A binder for this site on the Asp/Glu/hydantoin racemase from Rhodobacterales had to cover nonpolar patches of leucine, isoleucine, alanine and proline while accommodating the charged side chains around them, many of them arginines. Burying a nonpolar surface is generally favorable, but burying a charge without a partner is costly, and here the two kinds of surface lay side by side. All structures and outcomes described here were computed, and none was measured experimentally.

Target sequence: MILALIHTADIHRTTFDRLRDRIAPQLGLHHIIREDWLARARQRIDGALTREITETIAMTDGPVLCSCTTLGPIAEAAGALRVDQPMMRQAAQSGGKLLIAYCLKSTEASSLLLLRREMARAGNDCGVEPLYLGSLWPLFEAGETESFAKATAAALRASVGKRCDLAAVVLAQASMAQAADYLVDLPIPVLASPETAFRAALERIGQA

Starting minibinder, 72 residues: STRELVERLIRIYEEDSSDWVDELEEILEARGLEYVEITFFAILLENYEEGETRFEDLEEFLEEALEYARSQ

Predicted structure:
Amino acid sequence: MILALIHTADIHRTTFDRLRDRIAPQLGLHHIIREDWLARARQRIDGALTREITETIAMTDGPVLCSCTTLGPIAEAAGALRVDQPMMRQAAQSGGKLLIAYCLKSTEASSLLLLRREMARAGNDCGVEPLYLGSLWPLFEAGETESFAKATAAALRASVGKRCDLAAVVLAQASMAQAADYLVDLPIPVLASPETAFRAALERIGQA
Amino acid sequence: STRELVERLIRIYEEDSSDWVDELEEILEARGLEYVEITFFAILLENYEEGETRFEDLEEFLEEALEYARSQ
Repeated sequence: MILALIHTADIHRTTFDRLRDRIAPQLGLHHIIREDWLARARQRIDGALTREITETIAMTDGPVLCSCTTLGPIAEAAGALRVDQPMMRQAAQSGGKLLIAYCLKSTEASSLLLLRREMARAGNDCGVEPLYLGSLWPLFEAGETESFAKATAAALRASVGKRCDLAAVVLAQASMAQAADYLVDLPIPVLASPETAFRAALERIGQA
Repeated sequence: STRELVERLIRIYEEDSSDWVDELEEILEARGLEYVEITFFAILLENYEEGETRFEDLEEFLEEALEYARSQ
């Protein structure tokens, strides 16, 4: 059995290879790296790009997972699994108010629109509070990934630890996922995207 | 005009109120756009603000999306 993955950065290959090795070691992964698709989409999303992505997904046997947030809506419309959708669905199904943390302004709208779509599908009208952590992003850019995770976790703990009105925290960017390791003691779940997406993809394979 | 709509949505983004995504969604839904077109426009708008997308590319995308919506 094979899961196909579309990435626009090679670092995501390692992330999903590690998940496969831990969770489903017999699963074959077919990685498709298209950095050129992201470069084109940042400038313009047109019919030629959309058709190219859609045709690539259609020609792929079995389930496809797209790890690129920018291309996610195109990939999802073509029948692929969008990396943040299973996490957002799980958050929405909590039935309560959500805190969504993000570090890049360029991800804010797409993350909120997806979460709101999933909340509407689940009948959850309890609200979403965005938490912008952009001041921490330079740590990640500098390669200080553990410092970034610890600082992100500290900011989330400060925001959550005084509240009783939240059902879950959503880490909108895959780069933030390590912060959840420092928050296991919180009374509410902290949700991250790479593992939830991989497990959702396994379910699609099991249903085929 | 499509140009005036793009200019309005840029102002909404730049004001950066806590509800700006809701406001953008409401405006575009009222014009017949659905989730996918709204999400793509929001992505392009954010890239425009970062200097990667040109104004004319926003305008062209939105004009094409609005034309498609009218044909439905």

In the starting model, the binder's second helix lay against the target helix running from K105 to R117. Its third helix reached from there across target P73 to the region of R42 and I45, and its fourth met target R44. Each design was made from the best one so far, called the reference, and compared with it.

## Design 1: positions 16 and 35

The substitutions were D to F at position 16 and Y to L at position 35. Binder D16 had formed a salt bridge with target K105, close to E108, while Y35 had hydrogen-bonded to target R82 and rested on L113, L114 and R117. Together they presumably made the binder far inferior to the reference, and both were dropped.

No reliable binding pose emerged. Phenylalanine cannot form a salt bridge, and leucine lacks tyrosine's reach and hydroxyl, so either could have been responsible.

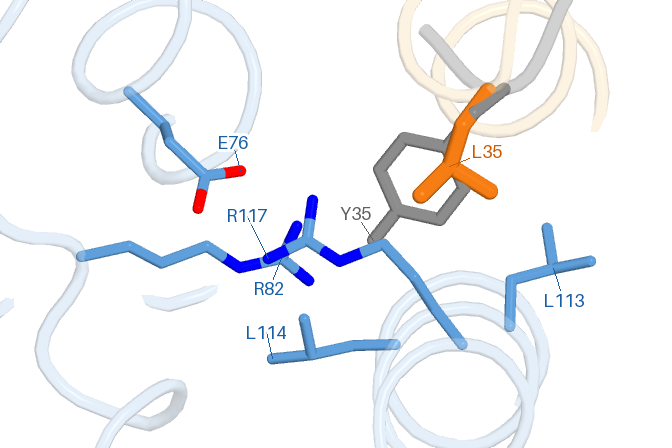
Y to L at binder position 35 near target R82, L113, L114 and R117, with the old side chain gray, the new one orange and target residues blue. Here and below, any dashes link polar atoms that lie close in one sampled model; the discussion ignores those that don't recur across predictions.

## Design 2: position 46

This design changed E to D at position 46, in the third helix, where the glutamate had touched target S106 and hydrogen-bonded to the backbone of A109. The substitution was a predicted loss for binding and was not kept.

D46 retained those contacts and touched target K105, but sat near the like charge of E108. Despite some new packing elsewhere, binder D16 lost its salt bridge to K105 and W20 its hydrogen bond to E108. The shorter side chain may have drawn the carboxylate into a position that unsettled these neighbors.

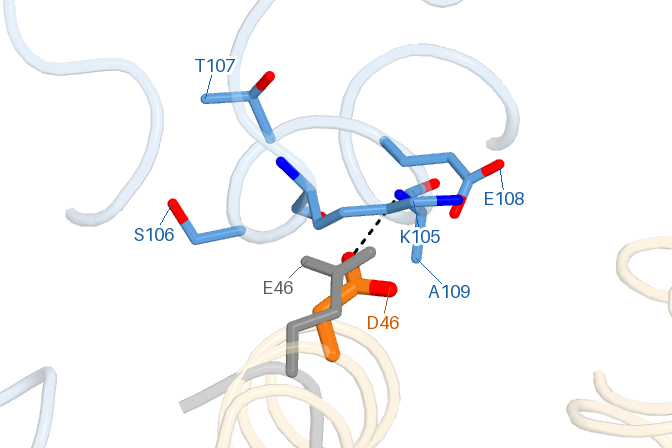
E to D at binder position 46, with target K105, S106, E108 and A109.

## Design 3: positions 2, 39, 40 and 42

The substitutions were T to D at position 2, T to S at 39, F to N at 40 and A to G at 42. Binder T39 had touched target P73, and F40 had covered I45, P73 and I74. A42 had only grazed target A109 and L113, and T2 had no lasting contact. The computed verdict was a loss, and the reference stayed.

The pose shifted: S39 met target S110, N40 retained only I45, and binder Y35 lost its hydrogen bond to R82. Poorer coverage of the nonpolar patch was a plausible cause, although glycine could also have loosened the helix.

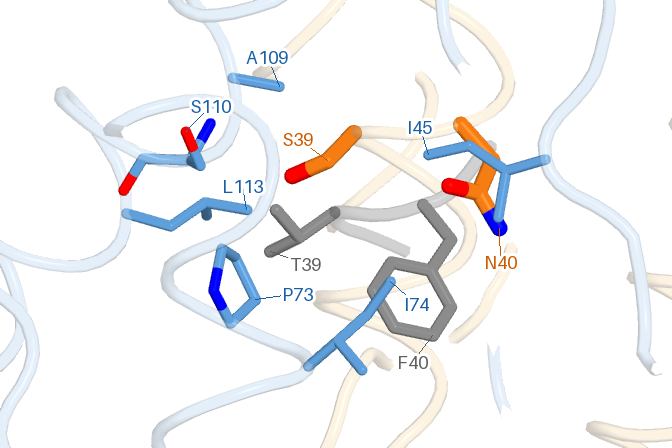
T to S at binder position 39 and F to N at 40, with target I45, P73, I74 and S110.

## Design 4: position 46

Here the substitution was E to R at position 46, replacing the glutamate that met target S106 and the A109 backbone. Relative to the reference, this made a much poorer binder in the prediction, and it was discarded.

The model could not place the variant with confidence. Arginine is bulkier and donates hydrogen bonds where glutamate accepts them. Taken with the aspartate result, this suggested that the position needed both glutamate's length and its chemistry.

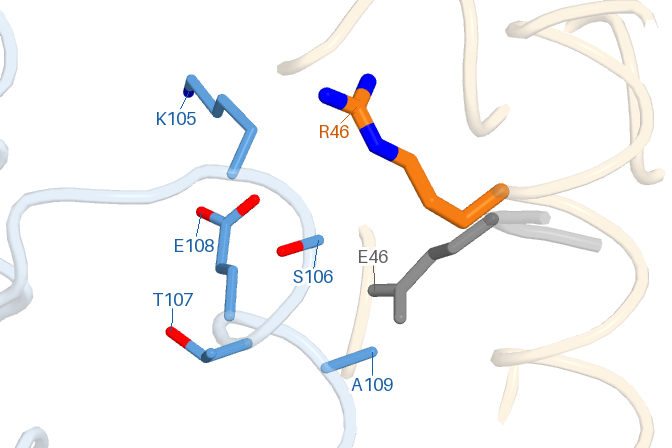
E to R at binder position 46, beside target K105 through A109.

## Design 5: positions 18 and 44

This design combined S to P at position 18 with L to Q at position 44. Binder S18 lay in a loop without lasting target contact, and L44, in the third helix, had leaned on target I45. Introducing the pair was expected to raise binding, and it became the reference.

Q44 still lay against target I45 and added a hydrogen bond to its backbone. P18 brushed target P130, and binder D57 gained a salt bridge with target R44. Glutamine's combination of packing and polar bonding probably helped, but proline may also have stiffened the loop.

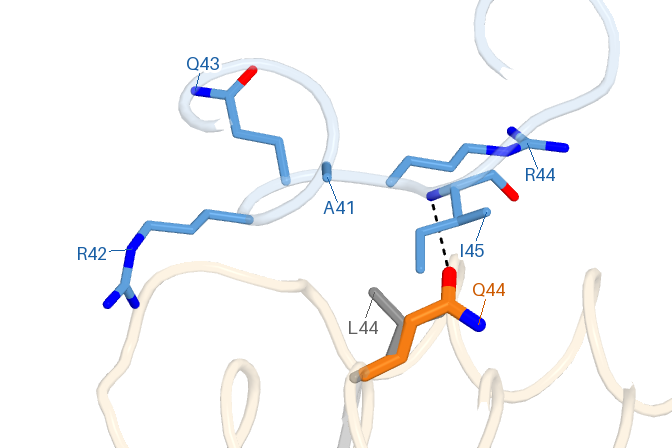
L to Q at binder position 44, with target A41 through I45.

## Design 6: positions 20, 21, 40 and 57

The substitutions were W to Q at position 20, V to S at 21, F to M at 40 and D to H at 57. Binder W20 had covered target E108 and A109, hydrogen-bonding to the former, and V21 had nestled against A109, L112 and L113. F40 had spanned target I45, P73 and I74, and D57 had paired with R44. The set greatly weakened predicted binding and was left behind.

Q20 made no lasting contact, S21 only skimmed the target, M40 missed P73, and H57 touched R44 without a salt bridge. Lost nonpolar contact probably mattered, though no single substitution could be blamed.

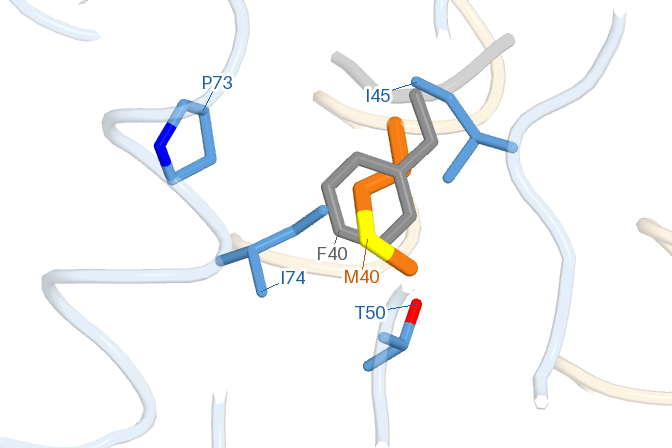
F to M at binder position 40, with target I45, T50, P73 and I74.

## Design 7: position 44

This design changed Q to E at position 44, where the glutamine had both touched target I45 and bonded to its backbone. In terms of binding, the result was presumably far inferior to the reference, which was retained.

E44 kept the backbone hydrogen bond but lost the packing. Binder E52 also lost its salt bridge to target R42, and T53 its bond to that residue's backbone. Since the two side chains are nearly the same size, the likely problem was a charge that is costly to desolvate beside an isoleucine.

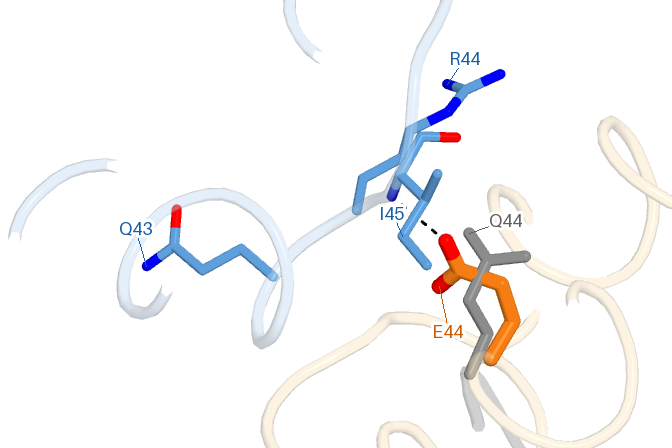
Q to E at binder position 44, with target Q43, R44 and I45.

## Design 8: position 49

The substitution was E to M at position 49, a third-helix residue with no lasting target contact. It was a predicted gain for binding and was carried forward.

M49 made no lasting contact either, so the interface did not explain the result. Removing a charge from a very acidic binder, or steadying the helix, might have contributed.

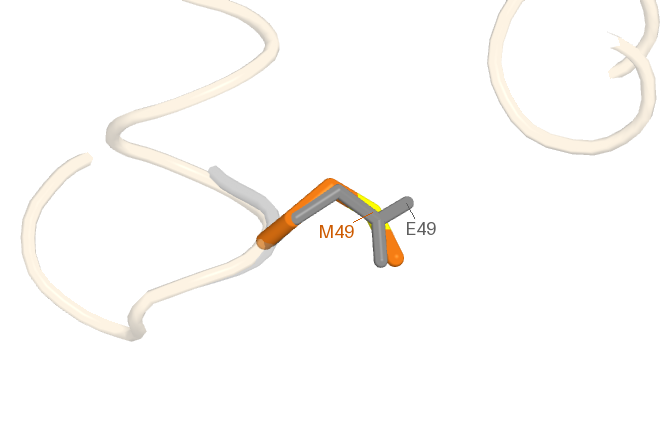
E to M at binder position 49, with no target residue close enough to be drawn.

## Design 9: position 53

This design changed T to F at position 53, in the loop after the third helix. The threonine had hydrogen-bonded to the backbone of target R42 and touched Q43. The computed verdict was a large loss, and threonine stayed.

F53 made only glancing contact with target Q43, and binder N47 and E52 no longer lay against R42. A bulky ring without a hydroxyl probably displaced the loop from this polar edge.

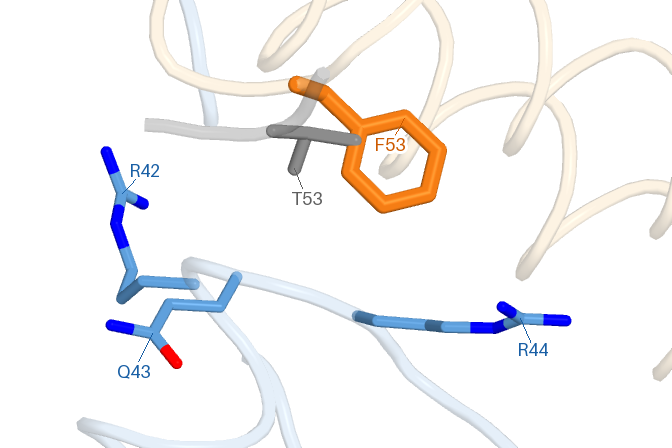
T to F at binder position 53, with target R42, Q43 and R44.

## Design 10: positions 21 and 54

The substitutions were V to E at position 21 and R to Y at position 54. Binder V21 had sat against target A109, L112 and L113, whereas R54, in a loop, had no lasting contact. Compared with the reference, the pair made a much poorer predicted binder and was dropped.

No dependable pose was found. A carboxylate forced onto a nonpolar patch was the likelier cause, although the tyrosine was not tested separately.

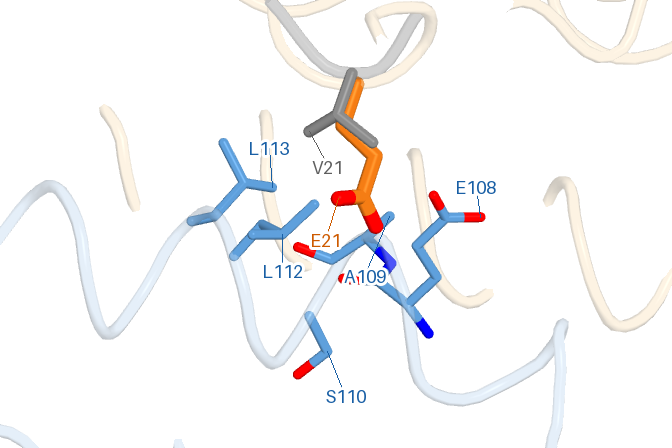
V to E at binder position 21, laid onto the earlier design's pose, with target A109, L112 and L113.

## Design 11: position 44

Here the substitution was Q to A at position 44, removing the amide that bonded to the backbone of target I45 and the side chain's packing there. Introducing alanine was expected to lower binding, so glutamine remained.

A44 made no lasting target contact, and binder E52 lost its packing against target R42. The predicted penalty was smaller than for glutamate, suggesting that a gap here cost less than a misplaced charge.

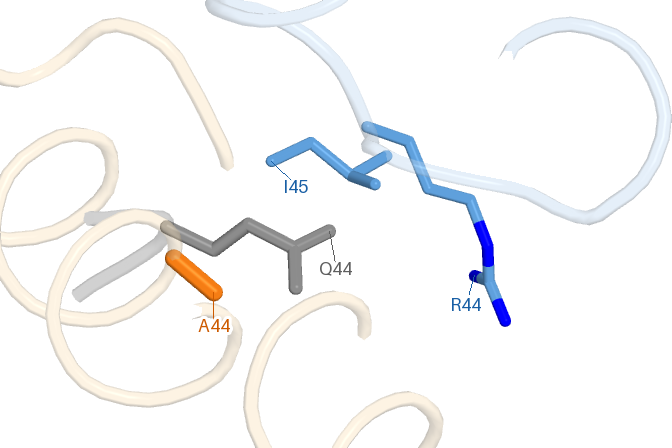
Q to A at binder position 44, with target R44 and I45.

## Design 12: position 57

This design changed D to Y at position 57, in the fourth helix, where the aspartate had touched target R44 and formed a salt bridge with it. The substitution strengthened modelled binding and gave the next reference.

Y57 lay against R44 without the salt bridge, and binder T39 gained contact with target S110. An aromatic ring offers arginine a broad face, which may have been worth more than an exposed ion pair, especially with binder E60 available to pair with the same arginine.

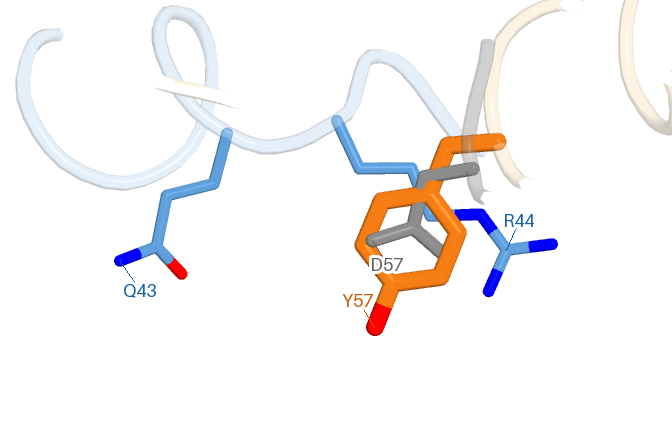
D to Y at binder position 57, with target Q43 and R44.

## Design 13: positions 42 and 57

The substitutions were A to F at position 42 and Y to I at position 57. Binder A42 had lightly touched target A109 and L113, and Y57 had rested on R44. The pair presumably left the binder inferior to the reference and was not adopted.

F42 pressed against A109 and L113, and I57 still touched R44. New contacts appeared elsewhere, but binder T39 and I43 both lost target S110. The added bulk may have wedged the helix away, or isoleucine may have been a poorer partner for arginine.

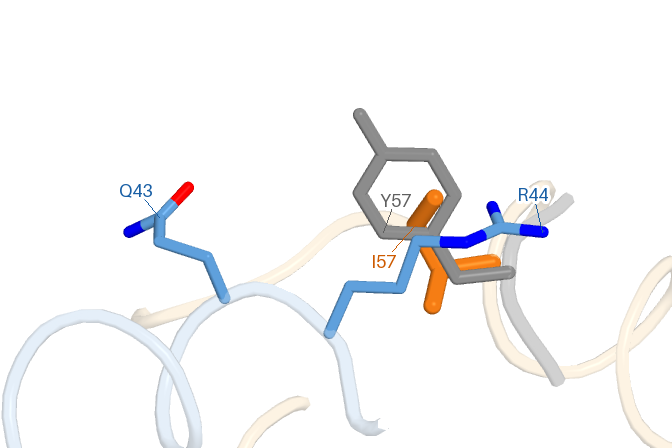
Y to I at binder position 57, with target Q43 and R44.

## Design 14: positions 2, 23, 25 and 26

The substitutions were T to A at position 2, E to K at 23, E to A at 25 and E to D at 26. Only binder E25, in the second helix, had made lasting contact, against target L113. The set was a predicted gain for binding and became the reference.

A25 touched target R116, and binder D26 and E29 formed salt bridges with it, while T39 lost S110. A2 and K23 stayed out of the interface. Removing an acid from beside a leucine and gathering acids around an arginine both made chemical sense, but their contributions could not be separated.

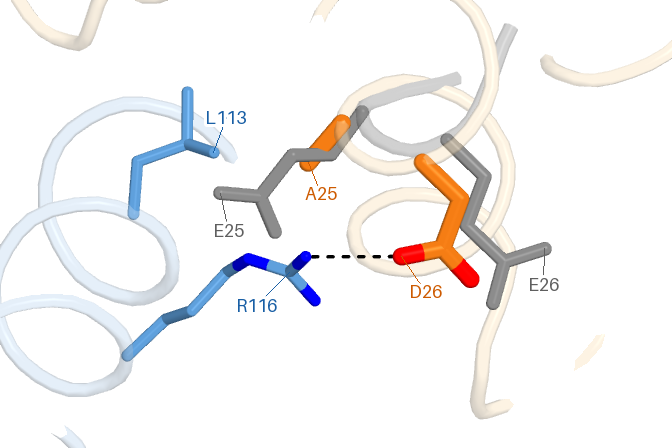
E to A at binder position 25 and E to D at 26, with target L113 and R116.

## Design 15: position 40

This design changed F to L at position 40, where the ring had covered target I45, P73 and I74. The computed verdict was roughly neutral, and the reference kept its phenylalanine.

L40 reached the same residues. Binder T39 gained target S110 and L113, while I43 lost I45. The patch apparently needed nonpolar coverage more than aromaticity.

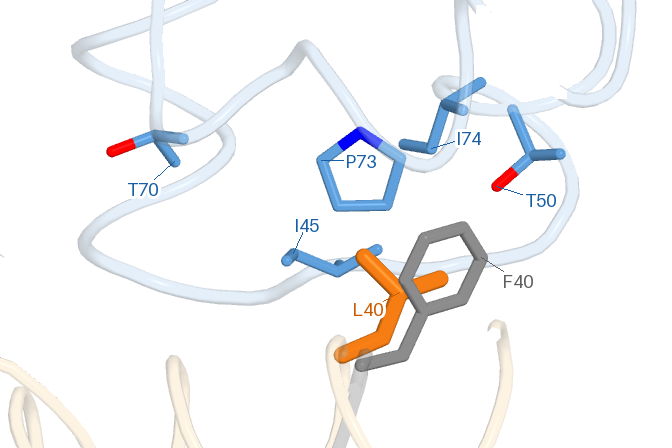
F to L at binder position 40, with target I45, P73 and I74.

## Design 16: positions 18, 25, 39 and 47

The substitutions were P to I at position 18, A to E at 25, T to L at 39 and N to S at 47. Binder P18 had brushed target P130, A25 had touched R116, T39 had met P73, and N47 had lain against R42 and bonded to its backbone. Relative to the reference, the result was a far poorer predicted binder, and it was set aside.

The pose was too uncertain to read contacts from. Leucine might have crowded target P73, or serine fallen short of the R42 backbone, but the cause remained unresolved.

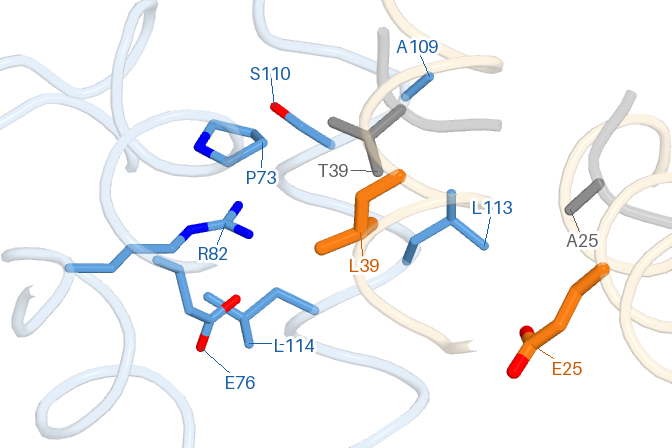
T to L at binder position 39 and A to E at 25, with target P73, R82, S110 and L113.

## Design 17: positions 21, 42, 47 and 52

The substitutions were V to M at position 21, A to L at 42, N to L at 47 and E to Q at 52. Binder V21 had met target A109, L112 and L113, and A42 had grazed the same patch. N47 and E52 had held target R42 through a backbone hydrogen bond and a salt bridge, respectively. Introducing the set was expected to lower binding sharply, and it was not kept.

M21 extended to target E108 and L42 still made only light contact, while binder D16 and W20 lost their polar bonds to K105 and E108. L47 touched R42 and S106, and Q52 skimmed R42 and Q43, with neither bond to R42 preserved. The lost polar interactions probably outweighed the extra packing.

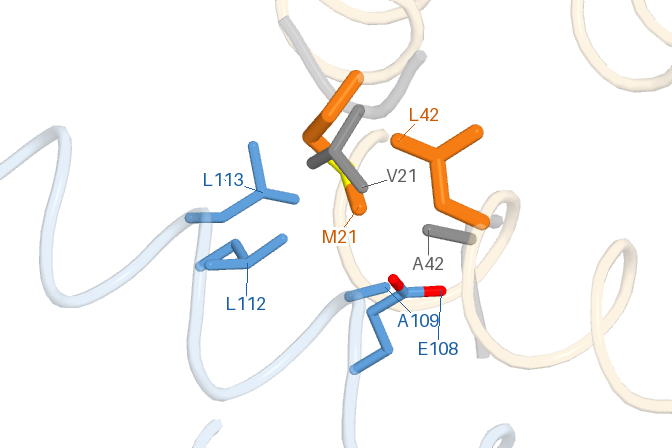
V to M at binder position 21 and A to L at 42, with target E108, A109, L112 and L113.

## What the target favored

Design 14 was the best overall, with a confidently modelled interface and far better predicted binding than the start. It carried A2, P18, K23, A25, D26, Q44, M49 and Y57.

Final sequence: SARELVERLIRIYEEDSPDWVDKLADILEARGLEYVEITFFAIQLENYMEGETRFEYLEEFLEEALEYARSQ

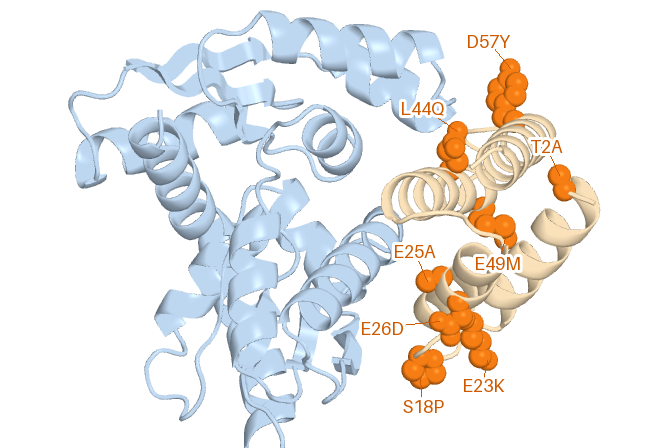
The final complex, with the target pale blue, the binder pale orange and side chains that differ from the start as orange spheres.

The predictions favored a nonpolar center, with binder V21, I38 and I43 against the target's helices and either phenylalanine or leucine at position 40 over target I45, P73 and I74. Binder W20 and Y35 combined packing with hydrogen bonds to target E108 and R82, although neither was tested alone.

Around that center, the clearest preferences at binder positions were a neutral glutamine at 44, glutamate at 46, a small hydrogen-bonding threonine at 53 and tyrosine at 57 against target R44. Acids at binder positions 16, 52 and 60 paired with target K105, R42 and R44, and those at 22, 26 and 29 surrounded R116.

The predictions argued against a negative charge or a truncated side chain at binder position 44, aspartate or arginine at 46, and a bulky ring at 53. Less certainly, because these came in combinations, they disfavored polar residues at 21 and 40, added bulk at 42, and loss of the asparagine at 47 that bonded to the target's backbone.